The target is a single-stranded DNA-binding protein from Pseudomonadota.

Target sequence: MDRASFELIGNVGKLEIKPTNSGRQVAIISLATSERWKTEDGEKHERTYWHRVAVFAPAKVALIASMVQQGTRLRLVGQIRPGSWEDERGQTRYTVEFVISGVGEVEILARGKPKADAERAADKANASGSTGSARRTPA

Starting nanobody, numbered sequentially: EVQLVESGGGLVQPGGSLRLSCAASGGTSSNYIMGWFRQAPGKEREFVAAILRSDGSAAYADSVKGRFTISADNSKNTAYLQMNSLKPEDTAVYYCAKYKYLNPTDWGQGTLVTVSS

All structures, and all verdicts on whether binding grows, fades or holds, come from computation rather than experiment.

## I51F

Binder I51, in CDR2, only grazes target M67. What does a larger phenylalanine do here?

Predicted binding is weaker. F51 still only brushes M67, and although binder F47 gains contact with target A62, the contacts do not explain the setback.

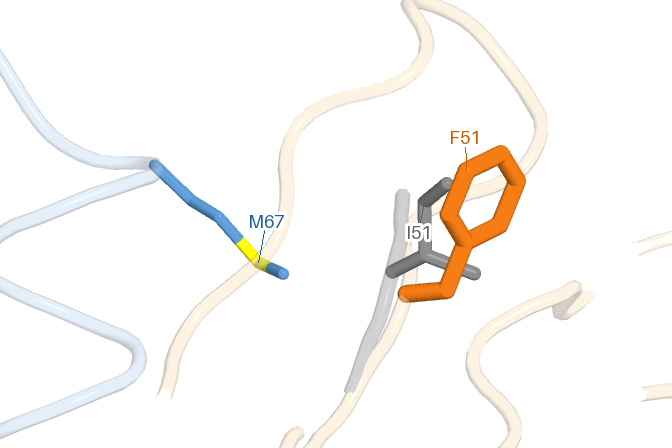
I51F beside target M67, with the old side chain gray, the new one orange and target residues blue. Dashes in these pictures mark polar contacts in a single prediction; some don't hold up in repeat predictions, and the text doesn't count them.

## A59M

The binder's A59, in CDR2, rests against A62 and L63 on a target helix. How does methionine fare in its place?

The variant comes out far behind in the prediction, with no reliable placement on the target. Probably the space that holds a methyl group cannot take a long side chain.

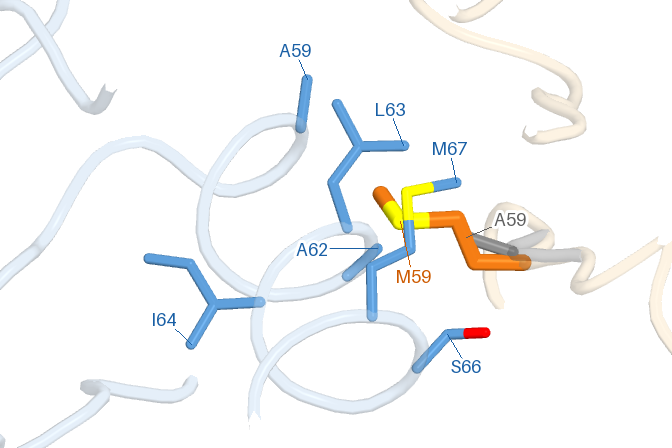
A59M laid onto the parent's pose, with target residues including A62, L63 and S66.

## A58L

Binder A58, in CDR2, hydrogen-bonds through its backbone to target S66. Does switching to leucine matter?

The modelled interface deteriorates. The backbone bond survives and leucine adds no contact, so the cause is unclear.

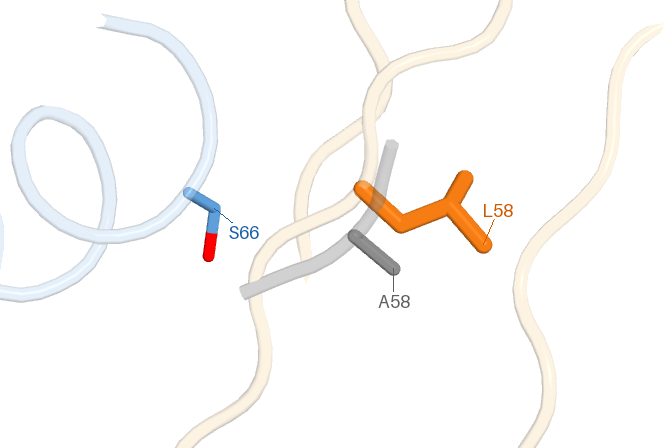
A58L with target S66.

## L102Y

In CDR3, binder L102 sits against target L63, I64 and V106 and shares a backbone hydrogen bond with V106. What happens with tyrosine?

Predicted binding weakens. Y102 touches the same residues plus target K60, and binder S57 meets target M67, but the backbone bond disappears. Accommodating a polar hydroxyl in this greasy patch may shift the loop.

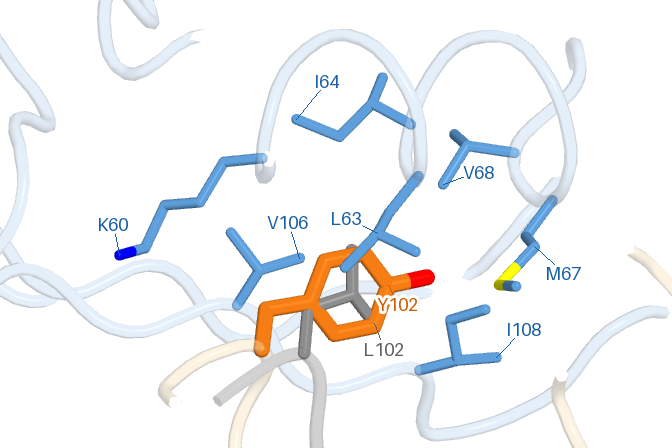
L102Y among target K60, L63, I64 and V106.

## L52E

Binder L52, in CDR2, leans on target M67. How does glutamate compare?

It comes out behind in the prediction. E52 still touches M67, but a charged group is probably a poor partner for that nonpolar side chain.

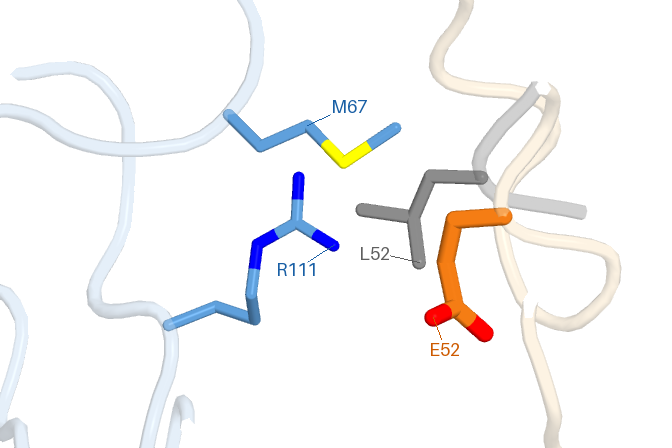
L52E with target M67 and R111.

## L52Y

What if tyrosine instead replaces binder L52 against target M67?

Predicted binding is about the same, so the starting design remains the parent sequence. Y52 keeps M67 and also reaches target R111. Either leucine or an aromatic ring seems to provide adequate nonpolar surface.

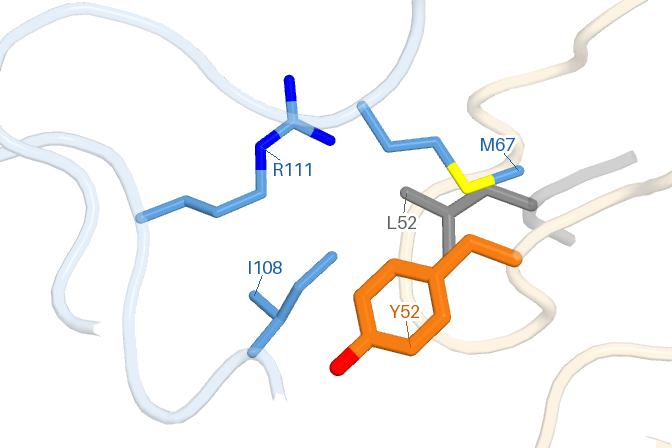
L52Y with target M67, I108 and R111.

## Y101N

Binder Y101, in CDR3, lies against E107 on a target strand. What follows from shrinking it to asparagine?

The modelled interface improves, and Y101N enters the parent sequence. N101 still lies against E107, so the contacts offer no clear reason. A polar side chain without a bulky ring may suit this charged surface better.

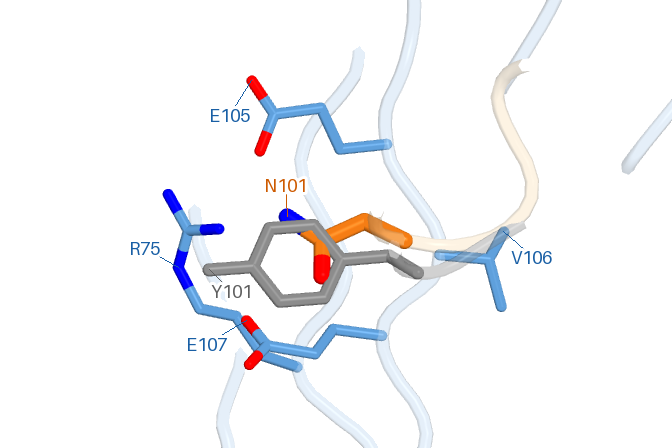
Y101N near target R75, E105, V106 and E107.

## D55Y

Binder D55, in CDR2, forms a salt bridge with target R111. What is the effect of trading its charge for tyrosine?

The prediction shows little change, and D55 stays. Y55 hydrogen-bonds to the R111 backbone and rests on target R111 and P114. Binder S57 gains target M67 and binder L102 gains target I64, while binder F47, A50 and N101 lose target A59, L63 and E107, respectively. Gains and losses plausibly cancel.

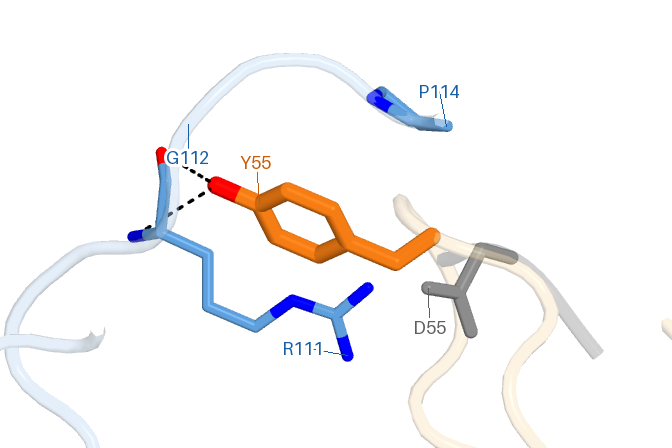
D55Y with target R111, G112 and P114.

## L102F

In the current parent sequence, L102 touches target L63, V106 and I108, with its backbone bonded to V106. How does phenylalanine do?

Predicted binding is stronger, and L102F is carried forward. F102 keeps those interactions and adds target K60, I64 and M67, although binder A50 leaves target L63. The ring probably fills the hydrophobic patch more fully. The contrast with tyrosine points to the hydroxyl, though that variant has a different parent sequence.

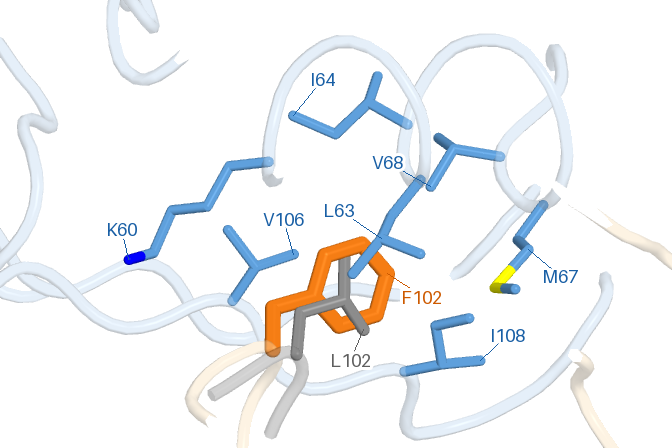
L102F among target K60, L63, I64, M67, V106 and I108.

## Y99T

Binder Y99, in CDR3, presses against target L63. What does the smaller threonine do there?

The modelled interface deteriorates sharply. T99 has no consistent contact with the target. Binder A58 loses its bond to target S66, and binder A59 and N101 part from target A62 and E107, respectively, although binder S57 gains a hydrogen bond to target R111. The ring may help seat the whole binder.

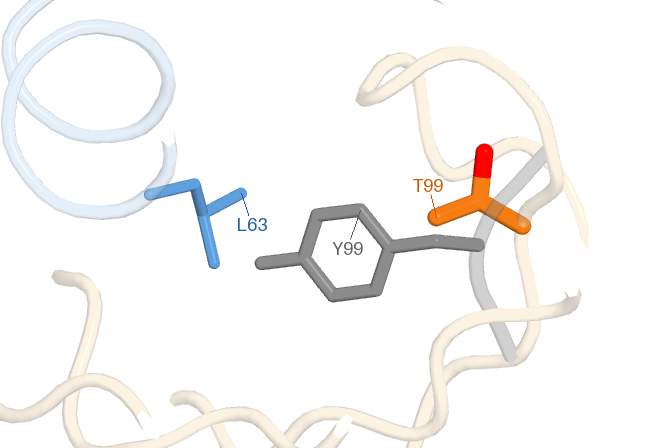
Y99T beside target L63.

## Y99F

And what if binder Y99, against target L63, becomes phenylalanine?

This variant comes out ahead in the prediction and becomes the parent sequence. F99 retains L63, binder I33 gains that same target residue, and framework F37 reaches target A59, while binder F102 gives up target M67. Taken with the threonine result, this suggests that the ring is useful and that dropping the hydroxyl lets nonpolar neighbours settle around the helix.

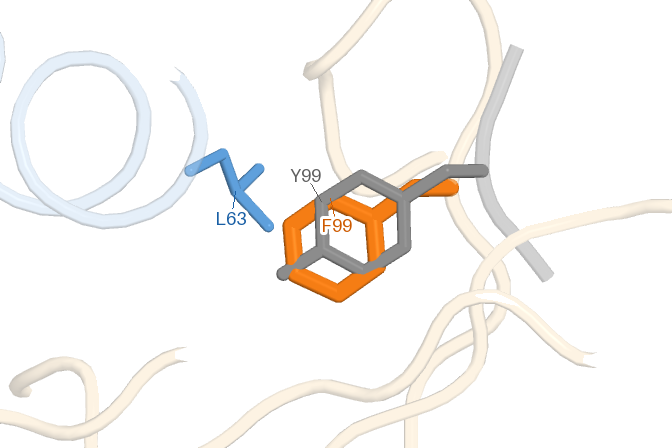
Y99F beside target L63.

## F102D

Binder F102 now contacts target L63, I64, V106 and I108. With target K60 nearby, how does aspartate fare?

Predicted binding is weaker. D102 forms a salt bridge with K60, touches target E105 and V106, and hydrogen-bonds to the V106 backbone, but abandons L63, I64 and I108. Binder I33 loses target M67, and binder N101 loses the backbone bond it makes with V106 in the parent sequence. The new polar interactions apparently cannot repay the lost hydrophobic coverage.

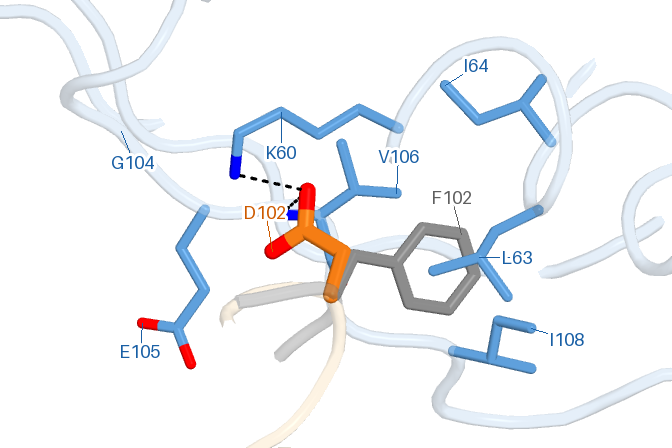
F102D among target K60, L63, I64, E105, V106 and I108.

## F102T

What happens when uncharged threonine takes over from binder F102 on target L63, I64, V106 and I108?

The variant falls far behind in the prediction. T102 touches target K60, L63 and V106 but misses I64 and I108, and binder N101 loses both its packing against target E105 and its backbone bond to V106. Threonine is probably too small for the patch, and it lacks the salt bridge that may cushion aspartate.

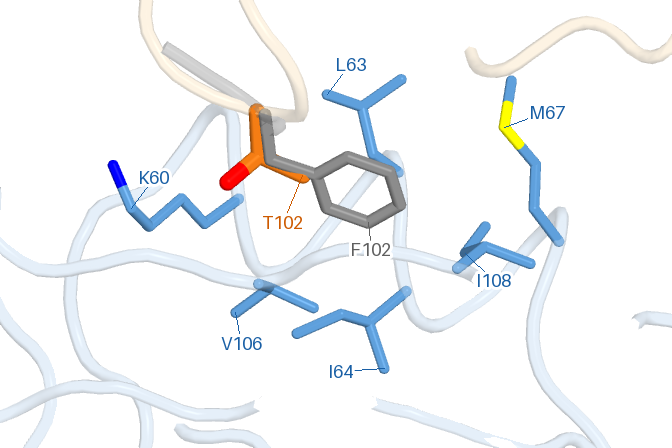
F102T among target K60, L63, I64, V106 and I108.

## N101R

Binder N101 touches target E105 and E107, hydrogen-bonds to E105 and pairs with the V106 backbone. Does positively charged arginine change the picture?

Predicted binding holds roughly level, and N101 remains. R101 keeps the packing and backbone bond, and exchanges the E105 hydrogen bond for a salt bridge with E107. It also approaches target R75, whose like charge may offset any benefit.

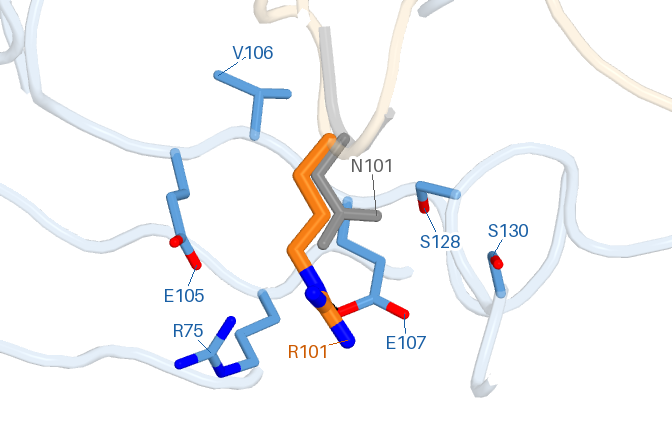
N101R, with the parent laid onto the variant's pose, near target R75, E105, V106 and E107.

## N103A

Binder N103, in CDR3, hydrogen-bonds to target K60 and to the backbone of target G104. What comes of trimming it to alanine?

The modelled interface deteriorates. A103 only skims K60, although binder F102 regains target M67. A methyl group cannot replace the amide's hydrogen bonds, which likely accounts for the decline.

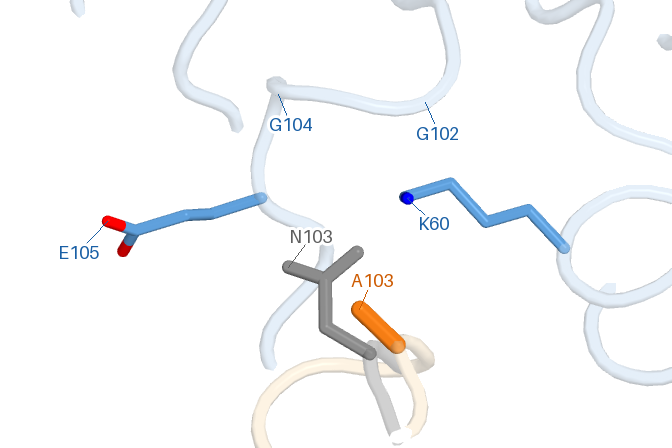
N103A with target K60, G102, G104 and E105.

## What the predictions favor

The best design is Y99F/Y101N/L102F, which comes out far ahead of the starting nanobody in the prediction and has a confidently modelled interface.

Its sequence: EVQLVESGGGLVQPGGSLRLSCAASGGTSSNYIMGWFRQAPGKEREFVAAILRSDGSAAYADSVKGRFTISADNSKNTAYLQMNSLKPEDTAVYYCAKFKNFNPTDWGQGTLVTVSS

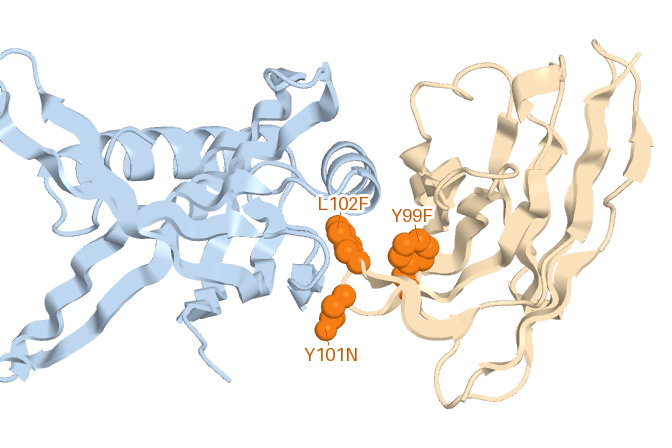
The final complex, with the target pale blue, the binder pale orange and the Y99F/Y101N/L102F side chains as orange spheres.

The predictions favor a binder that covers the nonpolar surface formed by the target's helix, around L63, I64 and M67, and its strand residues V106 and I108. Phenylalanine does best among the residues tried at binder positions 99 and 102, where tyrosine and small polar side chains do worse. Binder I33, F37, F47, L52, S57 and A59 complete the cover over the helix, with tyrosine also tolerated at 52.

Around this core, the favored contacts are polar. Asparagine or arginine at binder 101 pairs with the target strand, N103 supplies hydrogen bonds to target K60 and G104, and aspartate or tyrosine at binder 55 engages target R111. The predictions argue against extra bulk at binder 51, 58 and especially 59, a negative charge at 52 or 102, and removing the amide at 103.